User: The target is a luciferase family protein from Halobacteria: MSIAQSIEQEIVSRASEWPGVVVAEKRTGATEFRLGEEDFGHIDDDGSLDLPLSTPMRVALVDAGRTEPHPVYRRTGWTTFRIDGEDDVDEAERLLRLAYVFYAFKTARRTGDSSLIVDLDVDEELAFCGAEDAVREAMLAVVD
The starting design is a 68-residue minibinder: SMKEVMDTLKAIGVRMMQLYREWKRRGGTDKILANQFSTLKNIFDAIIDKYKVTDDQLDELGQPFKKV

Predicted structure:
């Protein structure tokens, strides 16, 4: 079963506005979200939003019932949210934004270029993403 | 070496994803593909356990897996 084009396009439209985001198509047909050289998420044709996070973030999100372990890479930081309909667009955006913030901070730490994060308020971003305390702690432990 | 362990896990993970995609493409009922996937999953997990691969090391595998 494939994701409705209008649902995917709405998510793409929202994420395309985020500073530094490039949207591309993988050779598999999946829609890829990149920040510079870093792929921070993709939407497969079956509606799976796959997010390459950290293991602590995956555990926290799965425990909160927000994602499931990736069907193949269960022992890694990969985690998955199934987009089944229009009602999932807002949650898909929240999860994708969480991955974006995670990768923006990782990129700044790795490169020393803070241009993407100087205007990010972590508390506001985590509130937008609906990050519960465990998710917030897991992300901050990695990015600090 | 841990580099050789991580290269092996990467290769197994790539193959697991290929099997998973083909299994889904065939309707999720092909028992030969399911058994091949299960075998690789068991090997993958066994290597993690044997060489005490850490969560941080597994999270570093995330980048290569993006290309699959």
């Amino acid at each position: 079963m494939s994701i409705a084009q209008s649902i995917e396009q709405e998510i793409v439209s929202r994420a395309s506005e985020w500073p530094g985001v490039v949207v591309a198509e993988k050779r598999t047909g999946a829609t890829e979200f990149r920040l510079g050289e870093e792929d921070f998420g993709h939407i497969d044709d079956d509606g799976s939003l796959d997010l390459p996070l950290s293991t602590p973030m995956r555990v926290a999100l799965v425990d909160a019932g927000r994602t499931e372990p990736h069907p193949v890479y269960r022992r890694t930081g990969w985690t998955t949210f199934r987009i089944d309909g229009e009602d999932d667009v807002d949650e898909a955006e929240r999860l994708l934004r969480l991955a974006y913030v995670f990768y923006a901070f990782k990129t700044a730490r790795r490169t020393g270029d803070s241009s993407l994060i100087v205007d990010l308020d972590v508390d506001e971003e985590l509130a937008f993403c609906g990050a519960e305390d465990a998710v917030r702690e897991a992300m901050l432990a990695v990015v600090d | 070496s841990m580099k050789e362990v991580m290269d092996t896990l990467k290769a197994i993970g790539v193959r697991m994803m290929q099997l998973y995609r083909e299994w889904k493409r065939r309707g999720g009922t092909d028992k030969i593909l399911a058994n091949q996937f299960s075998t690789l999953k068991n090997i993958f997990d066994a290597i993690i356990d044997k060489y005490k691969v850490t969560d941080d090391q597994l999270d570093e595998l995330g980048q290569p897996f993006k290309k699959v």
Where do they meet?

Advisor: Mainly along the target's P71 to G77 loop. Binder helix 1 lays M16, M17 and Y20 against the target's P71, V72 and Y73 patch, while D45 and D49 on helix 2 form salt bridges with target R75. Helix 3 reaches target E38, T55, W78 and Y103. All structures and binding outcomes here are computational predictions, not measurements. Each mutant builds on the best design so far, the working design.

User: Might F37M+L58Q be expected to bind more poorly?

Advisor: Yes, much poorer binding is expected. Binder F37 on helix 2 rests against target V72, and binder L58 on helix 3 against target R75. M37 makes no lasting contact and Q58 only grazes the target. Lost packing may be responsible, but neither mutation is isolated.

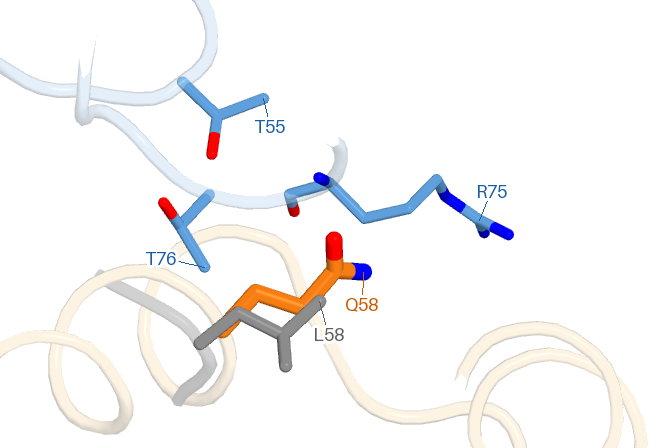
L58Q beside target T55, R75 and T76, with the old side chain gray, the new one orange and target residues blue. Each close-up shows one of several predicted models, with close polar atoms joined by dashes; the discussion ignores those that don't recur across predictions.

User: How does V14W+F65W alter the interaction?

Advisor: The predicted interaction is greatly diminished. Binder V14 on helix 1 brushes target Y73, and binder F65 on helix 3 packs against that ring. The mutant has no reliable placement, so crowding by the tryptophans is only an inference.

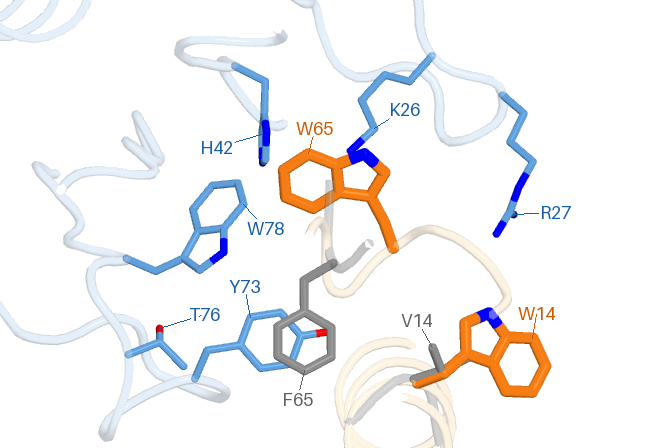
V14W+F65W laid onto the earlier pose, near target K26, R27, Y73 and W78.

User: Help me understand how V14F alone affects recognition.

Advisor: Predicted recognition suffers badly, again without a credible bound arrangement. Although valine hardly meets target Y73, this position may lack room for an aromatic ring.

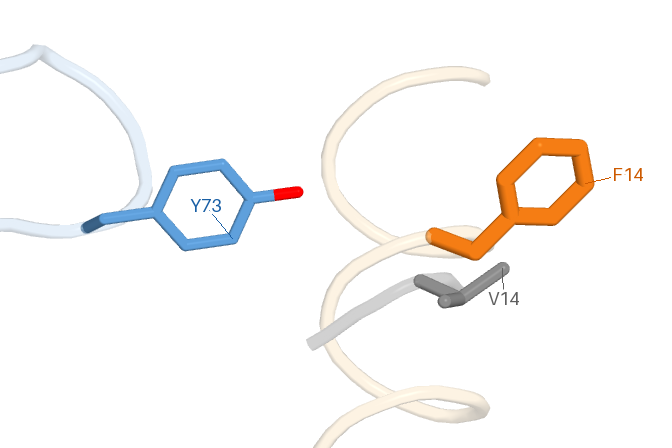
V14F beside target Y73.

User: Might L58F weaken binding?

Advisor: Yes, binding should be far weaker. The leucine lies against target R75, whereas the mutant cannot be placed with confidence. A rigid ring may fit poorly there despite being hydrophobic too.

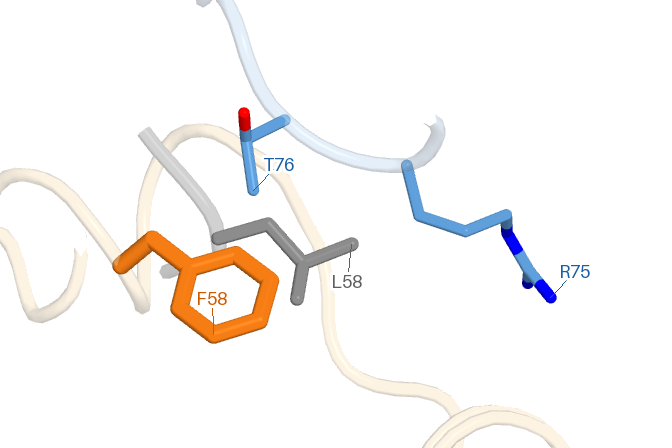
L58F laid onto the earlier pose, beside target R75 and T76.

User: State how D59N+V68S alters the interaction.

Advisor: The modelled interaction is greatly diminished. Binder D59 on helix 3 hydrogen-bonds to target T55 and the G77 backbone. Neutral N59 bonds with target L53, G77 and W78 in a shifted pose, and binder G13 and M17 lose target Y73. At the binder's tail, S68 drops valine's faint contacts. Either mutation could drive the shift.

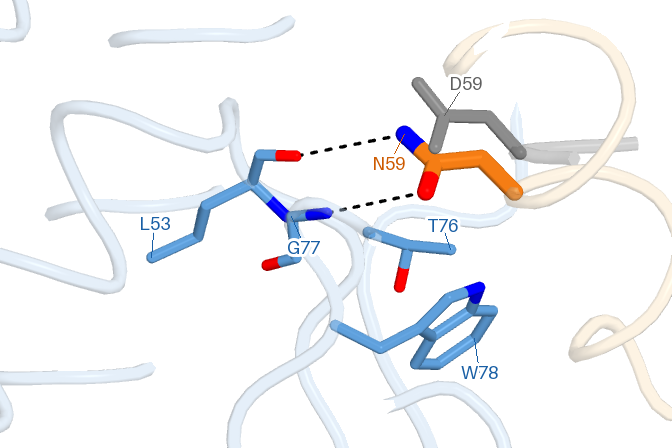
D59N near target L53, T76, G77 and W78, with the old binder laid onto the new pose.

User: What does K41Q do to recognition?

Advisor: Predicted recognition improves. Binder K41 on helix 2 has no stable partner, but Q41 hydrogen-bonds to target R74 and the backbone of target P71 and V72. A neutral amide can both donate and accept hydrogen bonds, and probably suits the neighbouring arginine better than a positive lysine does. K41Q enters the working design.

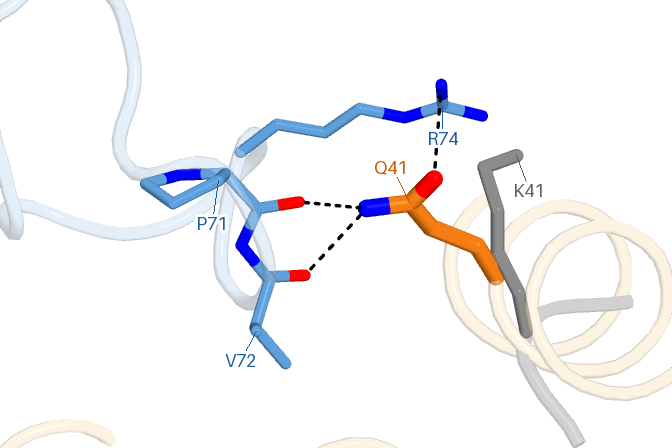
K41Q beside target P71, V72 and R74.

User: Might R26Q bind more poorly?

Advisor: No; binding should be similar. Neither arginine nor glutamine at this helix 1 position engages the target steadily. The mutation is not kept.

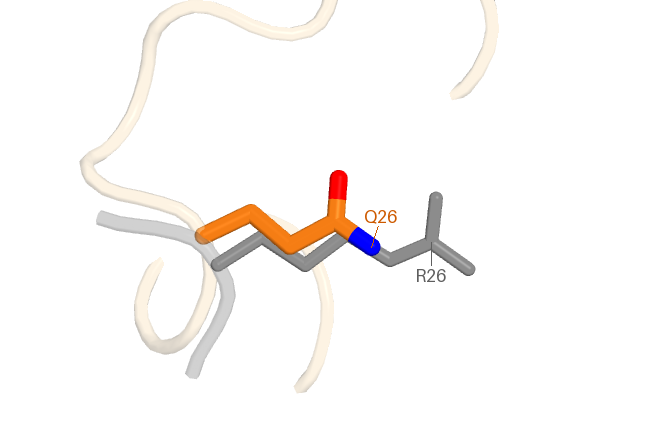
R26Q, with no target residue close enough to draw.

User: How does G13K alter the interaction?

Advisor: The predicted interaction is sharply diminished. Binder G13 on helix 1 makes a backbone hydrogen bond to target Y73, and lysine leaves no dependable pose. Having no side chain, glycine may permit a close approach that lysine blocks.

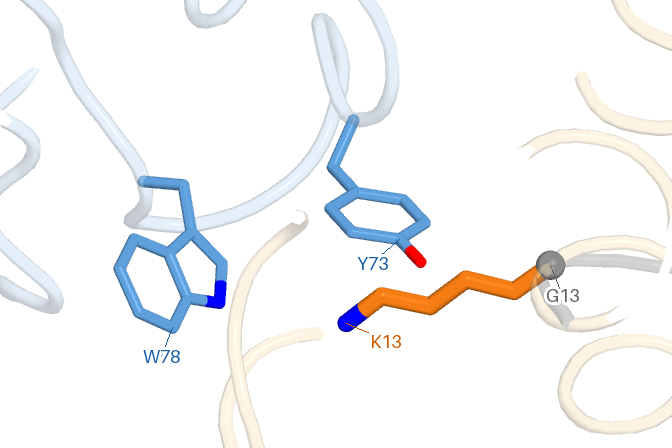
G13K laid onto the earlier pose, near target Y73 and W78.

User: I wonder how G62V affects recognition.

Advisor: Recognition is predicted to improve. Binder G62 on helix 3 offers only a backbone hydrogen bond to target W78. Valine keeps it and nestles against target P52, G77 and W78, plausibly filling a largely nonpolar gap. G62V joins K41Q in the working design.

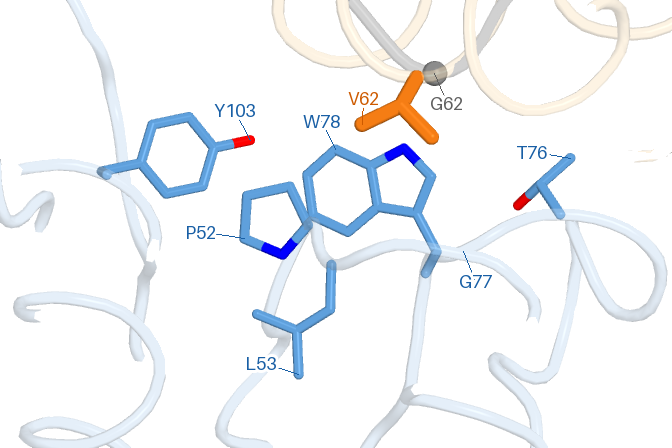
G62V among target P52, G77, W78 and Y103.

User: Would Y20I+D45V be expected to bind more poorly?

Advisor: Yes, far poorer binding is expected. Binder Y20 covers target P71 and V72, while binder D45 now pairs with target R74 and R75. Removing both the ring and the charge leaves no trustworthy complex, and their shares of the loss cannot be separated.

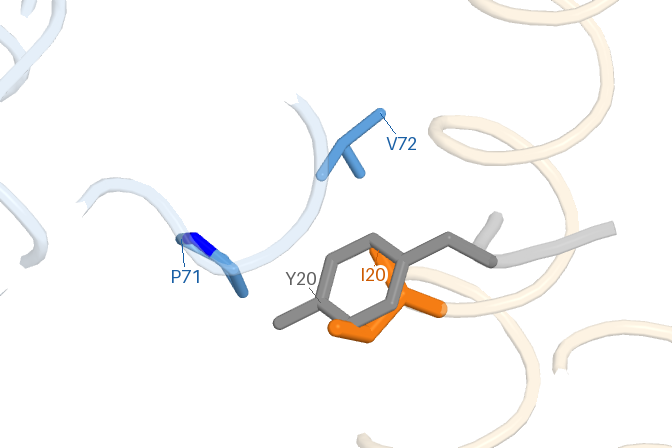
Y20I beside target P71 and V72.

User: State how L58Y alters the interaction.

Advisor: The computed interaction is greatly diminished, with no convincing placement. Binder L58 now only skims target R75 and T76, so lost packing explains little. As with phenylalanine, the ring may be too bulky.

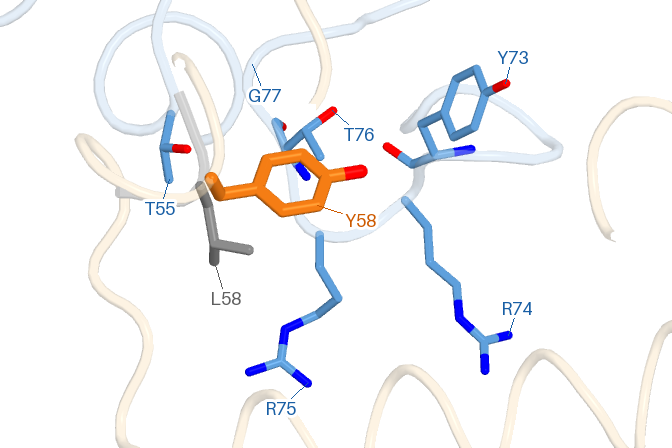
L58Y laid onto the earlier pose, near target T55, R75 and T76.

User: What is the effect of D59H+F65Y on recognition?

Advisor: Predicted recognition suffers heavily. Binder H59 touches target P52 in place of aspartate's hydrogen bonds to target T55. Binder Y65 gives up phenylalanine's packing against target Y73 and W78 and merely grazes target T28. The pose shifts, breaking the bond from binder G13 to target Y73.

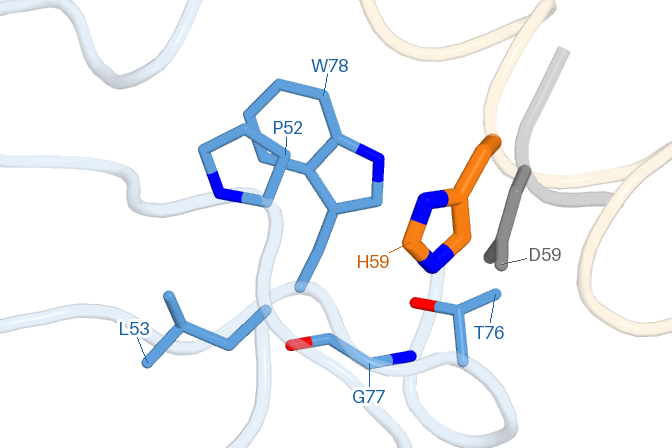
D59H near target P52, L53 and W78, with the old binder laid onto the new pose.

User: Might F65Y alone bind more poorly?

Advisor: Yes, binding should be much poorer. Binder Y65 holds no steady contact, and binder V62 trades target P52 and G77 for Y73. Tyrosine adds only a hydroxyl, suggesting that the space beside target Y73 and W78 tolerates little extra length or polarity.

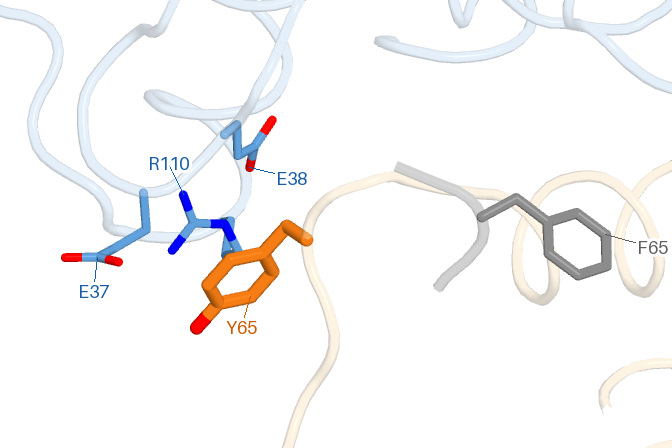
F65Y near target E37, E38 and R110, with the old binder laid onto the new pose.

User: How does V53L+P64A alter the interaction?

Advisor: The predicted interaction is enhanced. Neither binder position, 53 in a loop or 64 in helix 3, contacts the target steadily before or after. Nearby, binder D59 gains a salt bridge to target K106 while losing other contacts, binder L58 meets target T55, and binder D55 moves to target P56. Removing proline may regularise the helix, but neither mutation is isolated. Both enter the working design.

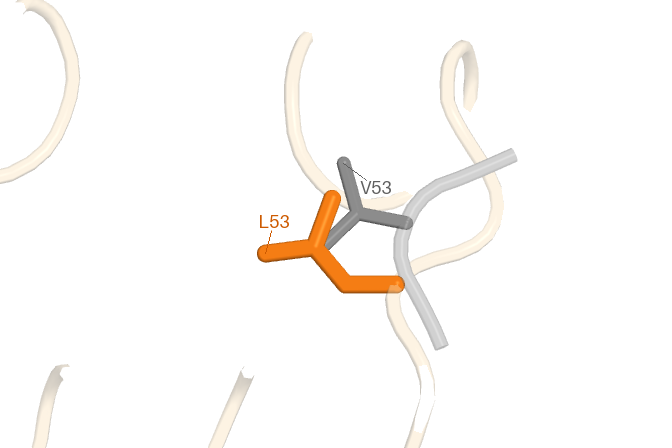
V53L, with no target residue close enough to draw.

User: Help me understand how A11I+V62G affects recognition.

Advisor: Predicted recognition looks essentially the same. Binder position 11 on helix 1 stays out of contact. G62 loses valine's packing but keeps the backbone bond to target W78, while binder D55 and D59 regain contacts around target T55. These might compensate, though the contacts don't settle why valine seems dispensable here. The working design retains A11 and V62.

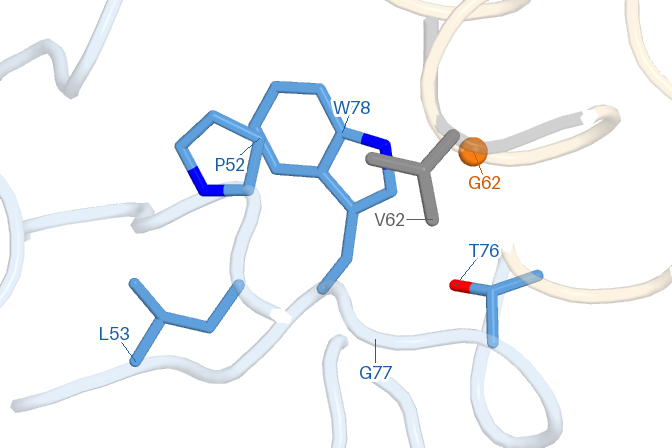
V62G beside target P52, G77 and W78.

User: Might F37H+Q41M weaken binding?

Advisor: Yes, weaker binding is expected. Binder H37 still rests on target V72. Binder M41 lies against target V72 and R74 but cannot replace glutamine's hydrogen bonds. That is a plausible cause, although histidine may contribute.

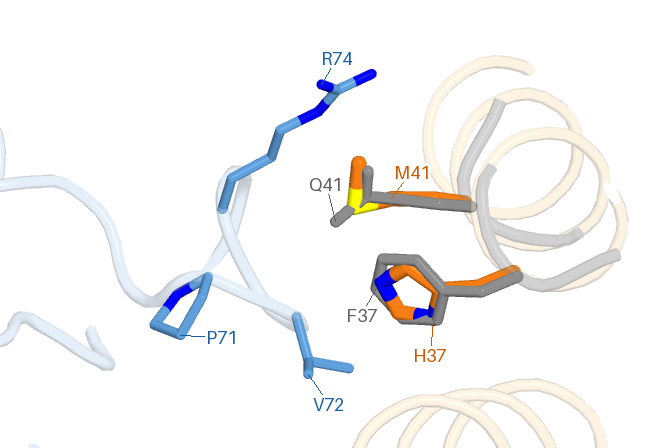
F37H+Q41M beside target P71, V72 and R74.

User: State how F37L+K67V alters the interaction.

Advisor: It leaves the predicted interaction about unaltered. Binder L37 loses the contact with target V72, and binder V67 on helix 3 loses a glancing one with target R27, while binder F44 picks up target T76. The F37 ring thus appears replaceable here. Neither mutation is kept.

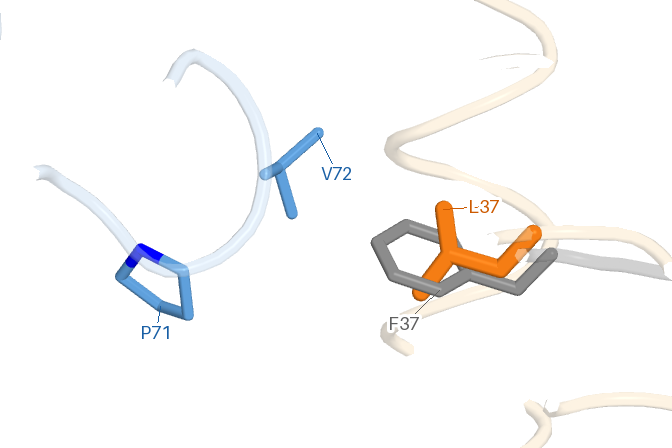
F37L beside target P71 and V72.

User: I wonder what V62D does to recognition.

Advisor: Predicted recognition suffers. Binder D62 hydrogen-bonds to target T76 and the G77 and W78 backbone, but loses valine's packing against target P52 and G77. Binder Q63 also loses its bond to target Y103. Stripping water from a charged group may cost more than the new bonds repay, so V62 stays.

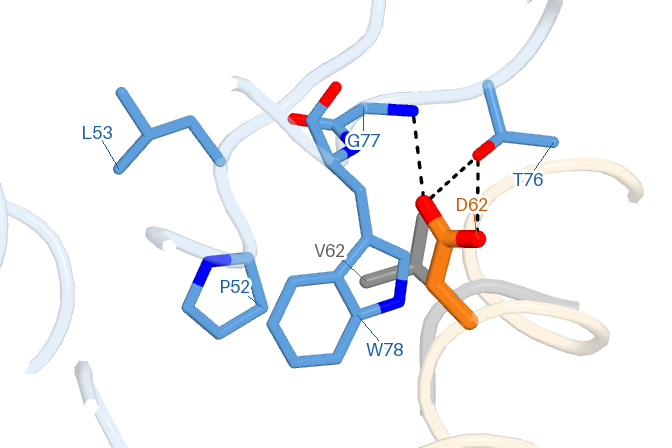
V62D among target P52, T76, G77 and W78.

User: Which design is best overall?

Advisor: The one carrying K41Q+V53L+G62V+P64A, predicted to bind far better than the start, with a confidently modelled interface: SMKEVMDTLKAIGVRMMQLYREWKRRGGTDKILANQFSTLQNIFDAIIDKYKLTDDQLDELVQAFKKV

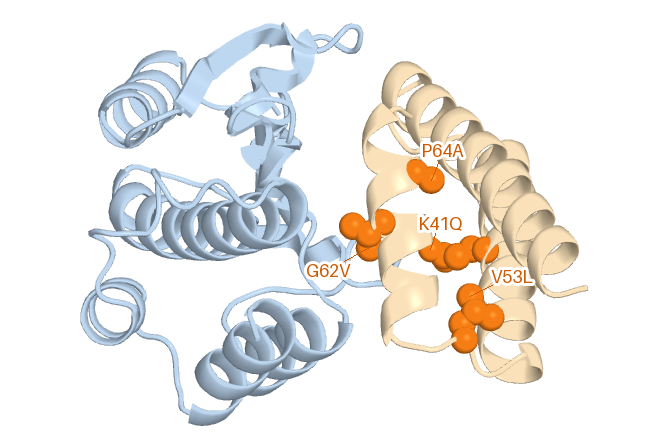
The final complex, target pale blue and binder pale orange, with side chains that differ from the start as orange spheres.

User: What does this target want from a binder?

Advisor: The predictions favor a close fit around the target's P71 to G77 loop. On binder helix 1, that means tiny G13, modest V14, and M16, M17 and Y20 covering the target's P71, V72 and Y73 patch. On helix 2, they favor a hydrogen-bonding amide at 41, with acidic D45 and D49 facing the target's arginines. On helix 3, they favor leucine at 58, phenylalanine at 65, a small uncharged residue at 62, and A64 together with loop residue L53. Binder D59 and K66 pair with target K106 and E38, respectively. Support for binder M16, M17, D49 and K66 comes only from contacts, and Y20, D45 and D59 change only in double mutants.

The predictions disfavor lysine at binder position 13, aromatic rings at 14 or 58, aspartate at 62 and even an added hydroxyl at 65.